# Mutating a nanobody against a DUF3617 family protein

Target, a DUF3617 family protein from Pseudomonadota (possibly a single domain): MRMTAVFATGLVAFLSGAQVSATDLPKEGSYDFMSCYSGTVNAIGFSKTHDASTSEYGGTIQSNPPGGLFDKVAFRCISLSYSEDGKTSTTIVCEGVDRDGHKYMTRIVGDGTNITRKVVAGTGKYEGMTASGTVEAMGPFGVSKPGTVQNCNHQKGSYRLK

Starting nanobody, numbered sequentially: QVQLVESGGGSVQAGGSLRLSCAASGNISDIKAVGWFRQAPGKEREGVAALELLFKNGYYADSVKGRFTVSLDNAKNTVYLQMNSLKPEDTALYYCAASETSSRVYRLSTDLYDYWGQGTQVTVSA

Modelled complex:
């Protein structure tokens, strides 16, 4: 008994597109991205009015649509929060690195109610960059291991390049 | 002056679900954390869940982890407690509380919280 199978081979055409680097982006523009991260928290619980915590976390950025200024950035942050007489102070410093090795650094300072976020340094395409926008937390998420944090946020805003 | 009003309590059989609501009103701009507490007959009031409002991190007592979820509706100034897989030992009067301070260590401590609702009863039958 003979069985004959015929396989049709399709021709796949590859379209060559111009490579667009981040240095081709407008000097002013908008960003819209999802940022997800995981990290660890350590704490000092002196009292309910005097405590402190540190955290270290890292994550990734996915632009919407793909290809924006911050698309595919990997980032890490370190932070200190403390309360003195029930008044909270927070400082967070983050570094983002894109796929070409270009970097930026941000500082976040907060008083427990409001935050101020600033780009404080950048290299390559991020040199001289300023940015401002909103952060919408998507949490709360579960905690996968004691002493850890997992969260995502959605960020939208505008940037200016040098 | 912050006012908190709980709702959504009731009776349910073991394995059931309920969603509690905590509507906040008044001068809420300085609130940094919201907590859910419960008090069973003959027991001390205990922390169940909390939500830190700046970054929206949630925290849970071990006894409810994986079963209860806190969430926020900013437009309605309302915090929710979704309670799944309820057990008879979850029977208690549930309170919403708010604080002008946040703390990672004391987030489930009654002493952190300045404002309290009247409570809503949850009864879980076998």
């Amino acid at each position: 008994m003979r069985m004959t199978a015929v396989f049709a081979t399709g021709l796949v055409a590859f379209l060559s597109g111009a490579q667009v680097s981040a240095t081709d982006l407008p000097k002013e523009g908008s960003y819209d991205f999802m940022s997800c991260y995981s990290g660890t928290v350590n704490a000092i619980g002196f009292s309910k009015t005097h405590d402190a915590s540190t955290s270290e976390y890292g994550g990734t950025i996915q632009s919407n649509p793909p290809g924006g200024l911050f698309d595919k950035v990997a980032f890490r942050c370190i932070s200190l929060s403390y309360s003195e007489d029930g008044k909270t102070s927070t400082t967070i410093v983050c570094e983002g690195v894109d796929r070409d090795g270009h970097k930026y650094m941000t500082r976040i300072v907060g008083d427990g109610t409001n935050i101020t976020r600033k780009v404080v340094a950048g290299t390559g395409k991020y040199e001289g960059m300023t940015a401002s926008g909103t952060v919408e937390a998507m949490g709360p998420f579960g905690v996968s291991k004691p002493g850890t944090v997992q969260n995502c946020n959605h960020q939208k805003g505008s940037y200016r390049l040098k | 002056q912050v006012q908190l009003v709980e709702s959504g309590g009731g009776s349910v059989q073991a394995g059931g679900s309920l969603r509690l609501s905590c509507a906040a009103s008044g001068n809420i701009s300085d609130i940094k954390a919201v907590g859910w507490f419960r008090q069973a007959p003959g027991k001390e009031r205990e922390g169940v869940a909390a939500l830190e409002l700046l970054f929206k991190n949630g925290y849970y007592a071990d006894s409810v982890k994986g079963r209860f979820t806190v969430s926020l509706d900013n437009a309605k100034n309302t915090v929710y407690l979704q309670m799944n897989s309820l057990k008879p030992e979850d029977t208690a009067l549930y309170y919403c509380a708010a604080s002008e301070t946040s703390s990672r260590v004391y987030r489930l401590s009654t002493d952190l919280y300045d404002y309290w609702g009247q409570g809503t009863q949850v009864t879980v039958s076998a």

All structures and binding outcomes here are computed predictions, not measurements.

## 1. L51T and Y106F

The starting design is the first incumbent, or best design so far. Its L51, in CDR2, rests against target P140. Its Y106, in CDR3, contacts target G45, S47 and K48 and hydrogen-bonds to the G45 backbone. Is the L51T/Y106F variant worth pursuing?

Result: Yes, it is predicted to bind better and becomes the incumbent. The pose shifts: T51 keeps P140, while F106 moves to target V41 and A43. Binder K56, N57 and Y60 gain contacts with target G139, V149 and F141, respectively. Neither mutation can be credited from this variant alone.

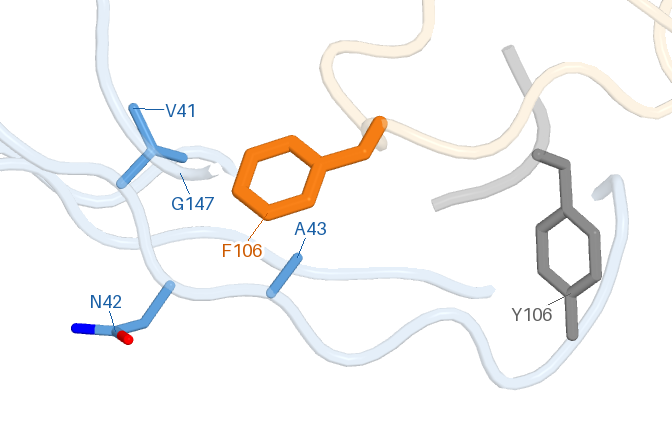
Y106F near target V41, N42, A43 and G147, with the old binder overlaid on the new pose (old side chain gray, new orange, target blue). Dashes in these pictures mark polar contacts in a single prediction; the text follows the consensus of the predictions, so the two can differ.

## 2. V105A

In the incumbent, CDR3 residue V105 has no steady target contact. Could V105A weaken the interaction?

Result: Unlikely; it is predicted to strengthen it, and the variant becomes the incumbent. A105 only grazes target A43, I44, G45 and D51, but neighboring F106 trades V41 and A43 for G45 and S47. The smaller side chain may let the loop settle against this strand.

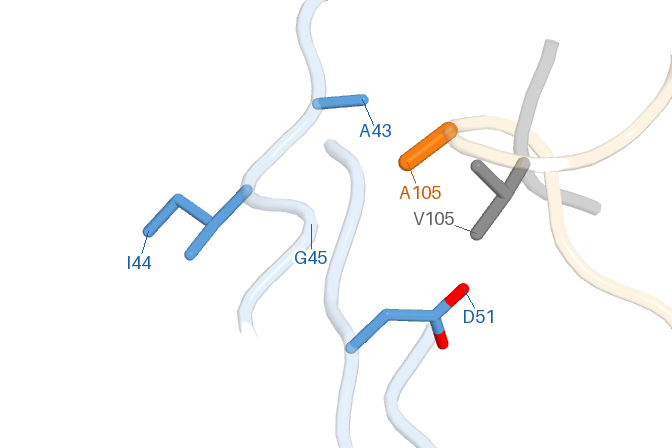
V105A beside target A43, I44, G45 and D51.

## 3. R104Q

CDR3 residue R104 lies against target V41 and S53. Does the R104Q variant outperform the incumbent?

Result: No, their predicted binding is alike, so the incumbent stays. Q104 hydrogen-bonds to target D51 instead, and F106 moves to target A43 and S53. The new contacts may offset the old, and the positive charge appears dispensable.

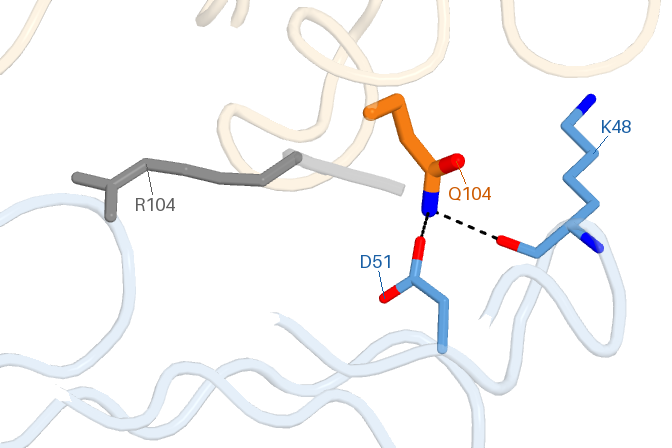
R104Q with target K48 and D51, the old binder overlaid on the new pose.

## 4. T51L

Binder T51 contacts target P140, and this mutation restores the original leucine. How does binding shift, if at all, with T51L?

Result: Predicted binding drops sharply. L51 still touches P140, but binder L54 loses target T113 and N114, and F55 loses target I115. The larger side chain may displace CDR2. This reversal isolates threonine's advantage in the current design.

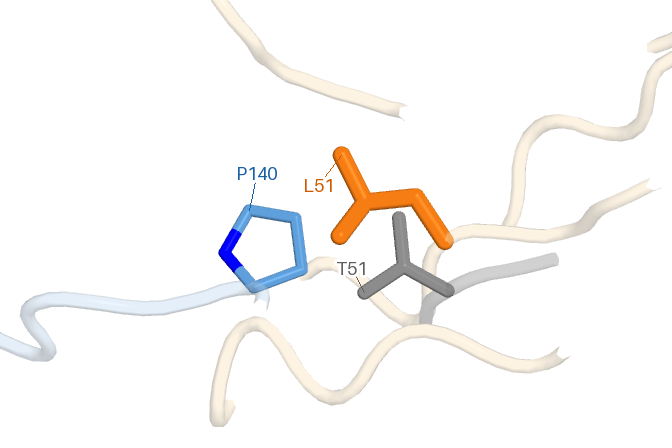
T51L against target P140.

## 5. S103A

CDR3 residue S103 hydrogen-bonds to target D51. Is the S103A variant worth pursuing?

Result: Not for binding, which is predicted to stay about the same. A103 lacks the hydroxyl and merely brushes target K48, D51 and S83. The hydrogen bond seems to add little, perhaps because water can satisfy the aspartate equally well.

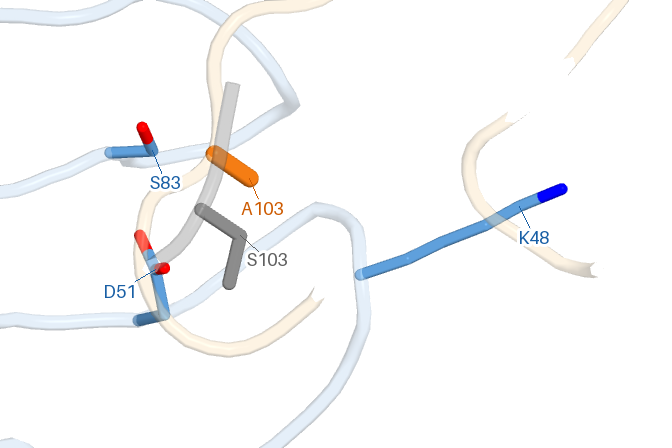
S103A near target K48, D51 and S83.

## 6. Y59K

CDR2 residue Y59 leans on target V149. Could Y59K weaken the interaction?

Result: Unlikely; modelled binding stays similar. K59 finds no steady partner, which suggests that the ring's contact with V149 carries little weight.

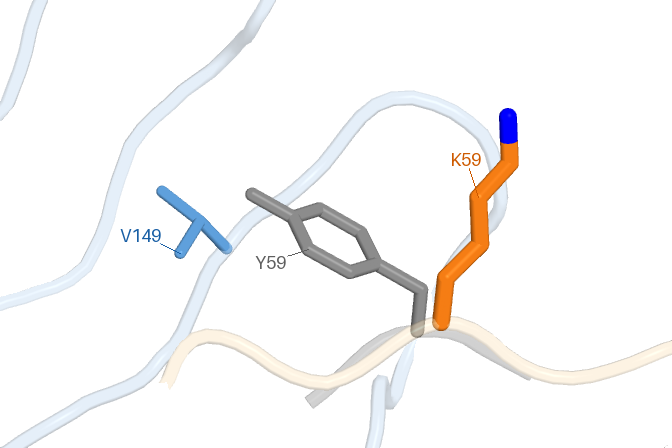
Y59K beside target V149.

## 7. F55W

CDR2 residue F55 covers target T90, I92 and I115, and its backbone hydrogen-bonds to target N151. Does the F55W variant outperform the incumbent?

Result: No, they are predicted to perform alike. W55 keeps both isoleucines and the backbone bond but loses T90. This hydrophobic patch apparently accepts either aromatic ring without rewarding extra size.

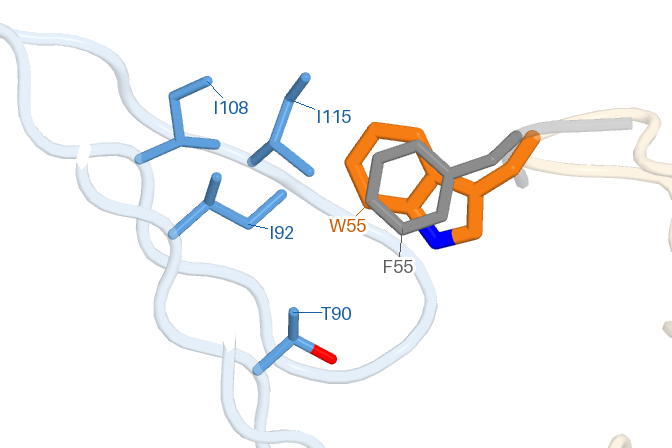
F55W with target T90, I92, I108 and I115.

## 8. L54A

CDR2 residue L54 touches target G112, T113, N114 and I115. What happens to binding with L54A?

Result: Predicted binding hardly shifts. A54 gives up those contacts and only skims target A137. Leucine's contacts with this largely polar loop are probably peripheral.

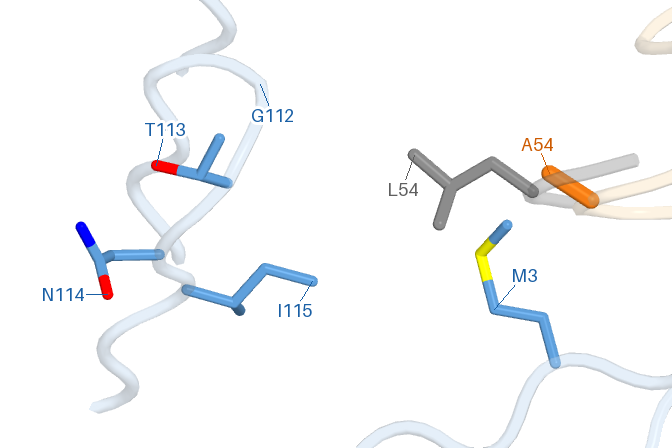
L54A with target M3, G112, T113, N114 and I115.

## 9. T51N

This mutation replaces binder T51, next to target P140, with another polar residue. Is the T51N variant worth pursuing?

Result: No, it is predicted to bind far worse. N51 retains P140, but framework residue Y60 no longer rests against target F141. Polarity alone seems insufficient, and threonine's compact, branched shape may be what fits.

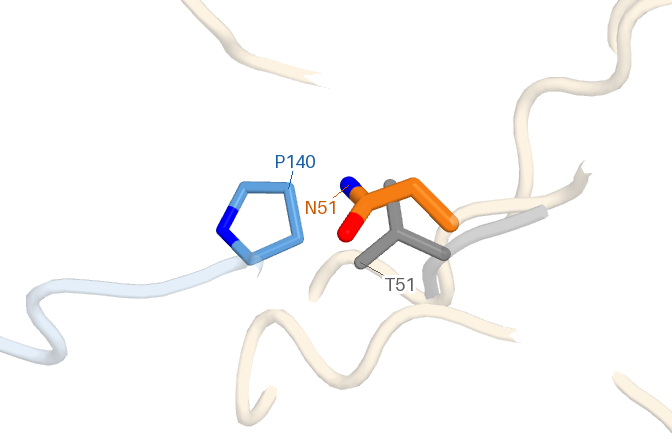
T51N against target P140.

## 10. K56Y

CDR2 residue K56 runs along target A137 and G139, with a backbone hydrogen bond to target N151. Could K56Y weaken the interaction?

Result: Yes, it is predicted to weaken it. The binder adopts a different pose, with Y56 against target T9, V135 and A137 and without its bond to N151. A rigid ring may not fit where the slender, flexible lysine lies.

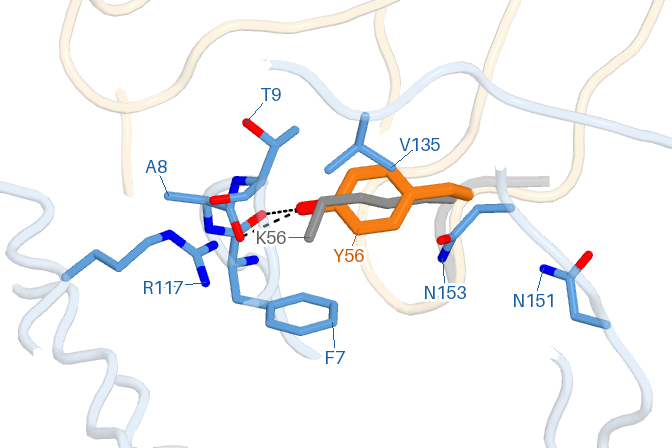
K56Y with target F7, A8, T9, R117, V135, N151 and N153, the old binder overlaid on the new pose.

## 11. K56S and F106T

Binder K56 contacts target A137, G139 and N151, while F106 lies over target G45, S47 and K48. Does the K56S/F106T variant outperform the incumbent?

Result: No, it is predicted to underperform badly, and it cannot be placed reliably on the target. Shortening both side chains may remove support from two patches at once, but their effects cannot be separated.

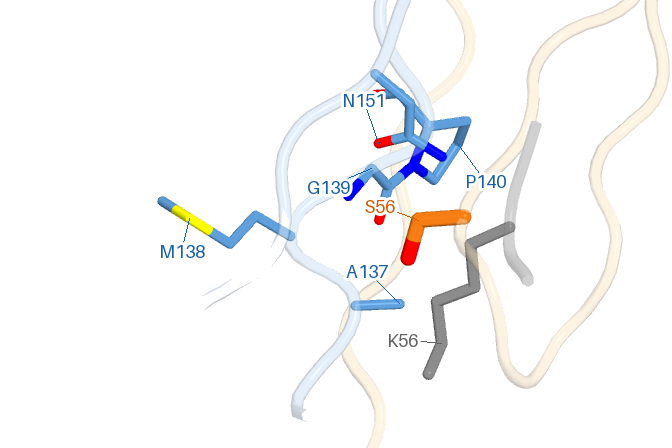
K56S with target A137, M138, G139, P140 and N151, the variant overlaid on the earlier pose.

## 12. T51M

Here binder T51, beside target P140, becomes a long, flexible methionine. Which way, if any, does T51M move binding?

Result: Predicted binding falls steeply. M51 touches P140, but binder Y60 loses both its hydrogen bond and its packing with target F141, and framework K65 loses target P146. Leucine, asparagine and methionine are all larger than threonine, suggesting that space here is tight.

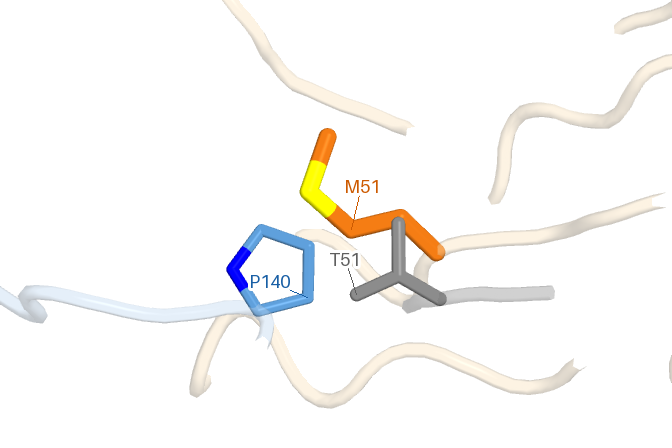
T51M against target P140.

## 13. Y59F

This mutation removes the hydroxyl from binder Y59, whose side chain meets target V149. Is the Y59F variant worth pursuing?

Result: Not for binding; the prediction is essentially unchanged. F59 keeps the V149 contact, so the hydroxyl appears unnecessary.

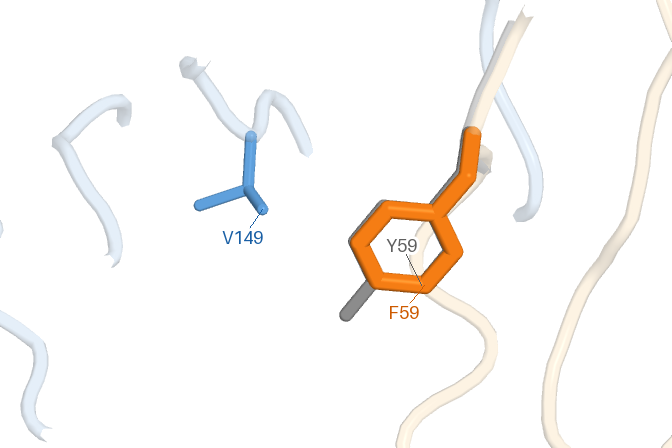
Y59F beside target V149.

## 14. Y59P

Binder Y59, against target V149, now becomes proline. Could Y59P weaken the interaction?

Result: Yes, predicted binding weakens greatly, and no dependable pose emerges. Since lysine gives up V149 harmlessly, the likely cause is the backbone. Proline restricts its geometry and lacks an amide hydrogen, which could distort this part of the nanobody.

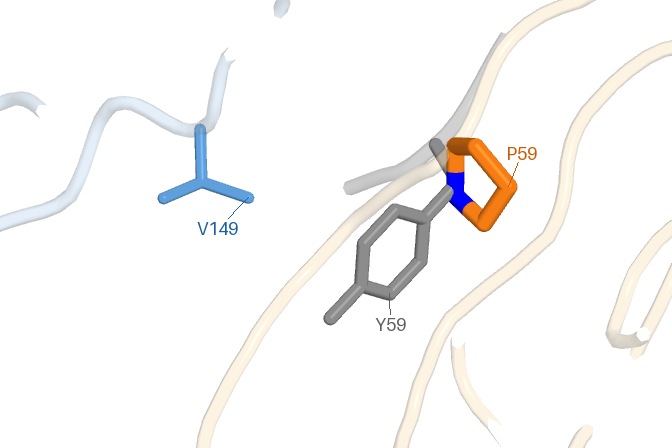
Y59P beside target V149, the variant overlaid on the earlier pose.

## 15. F55S and S102R

Binder F55 contacts target T90, I92, I115 and N151, while CDR3 residue S102 lightly touches target S83 and T88. Does the F55S/S102R variant outperform the incumbent?

Result: No, its predicted binding is far poorer, and its placement is uncertain. Serine may leave the hydrophobic patch uncovered, or arginine may crowd the interface. Either or both could be responsible.

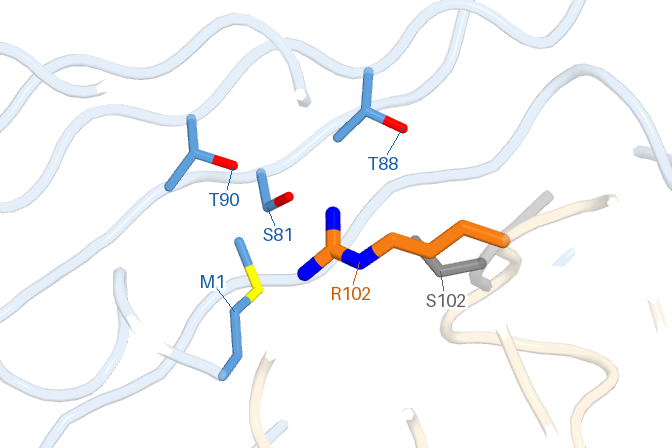
S102R with target M1, S81, T88 and T90.

## 16. D111V

CDR3 residue D111 makes a backbone hydrogen bond with target K48. How does binding respond to D111V?

Result: Predicted binding shifts upward, and the variant becomes the incumbent. V111 has only a glancing contact with K48, while binder R104 gains a hydrogen bond to target S55. Valine's own contacts do not explain the gain, which may come from an adjustment of CDR3.

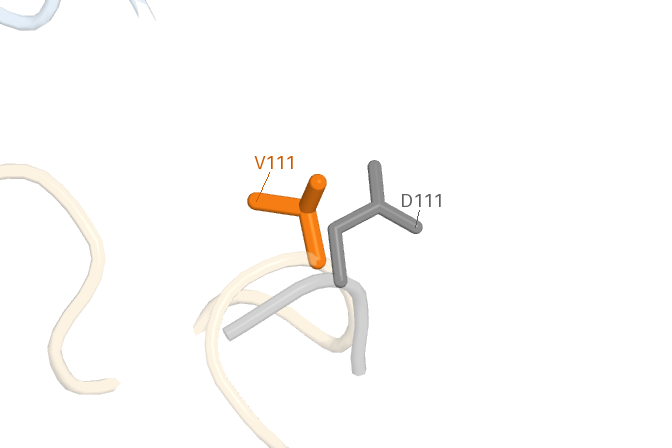
D111V, with no target residue close enough to be drawn.

## What the predictions favor

The best design carries L51T, V105A, Y106F and D111V. It has a confidently modelled interface and is predicted to bind far better than the start.

Final sequence: QVQLVESGGGSVQAGGSLRLSCAASGNISDIKAVGWFRQAPGKEREGVAATELLFKNGYYADSVKGRFTVSLDNAKNTVYLQMNSLKPEDTALYYCAASETSSRAFRLSTVLYDYWGQGTQVTVSA

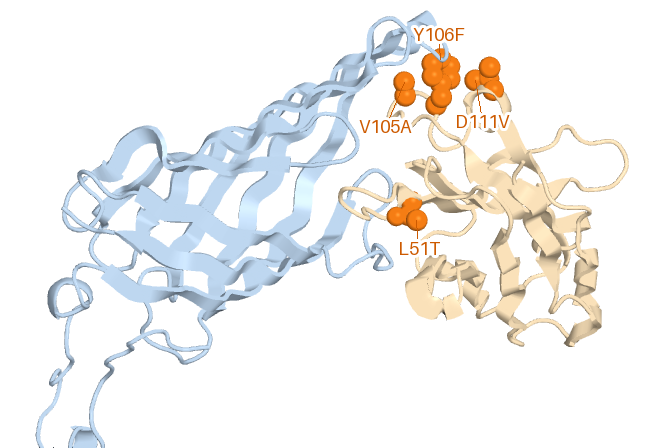
The final complex, target pale blue and binder pale orange, with side chains that differ from the start as orange spheres.

In CDR2, the predictions favor compact threonine at 51 against target P140, an aromatic at 55 over target I92 and I115, and lysine at 56 along target A137 and G139. The backbones of 55 and 56 and binder N57 hydrogen-bond to target N151. Framework Y60, unmutated throughout, holds the target's F141–V143 loop.

In CDR3, they favor alanine at 105 and valine at 111, probably for indirect reasons. F106 covers target G45, S47 and K48, although its own contribution is never isolated, and binder D114 forms a salt bridge with K48.

Binder positions 54, 103 and 104 tolerate the mutations tried, and 59 accepts lysine or phenylalanine. The predictions argue against larger residues at 51, tyrosine at 56, proline at 59, and the pairs K56S/F106T and F55S/S102R.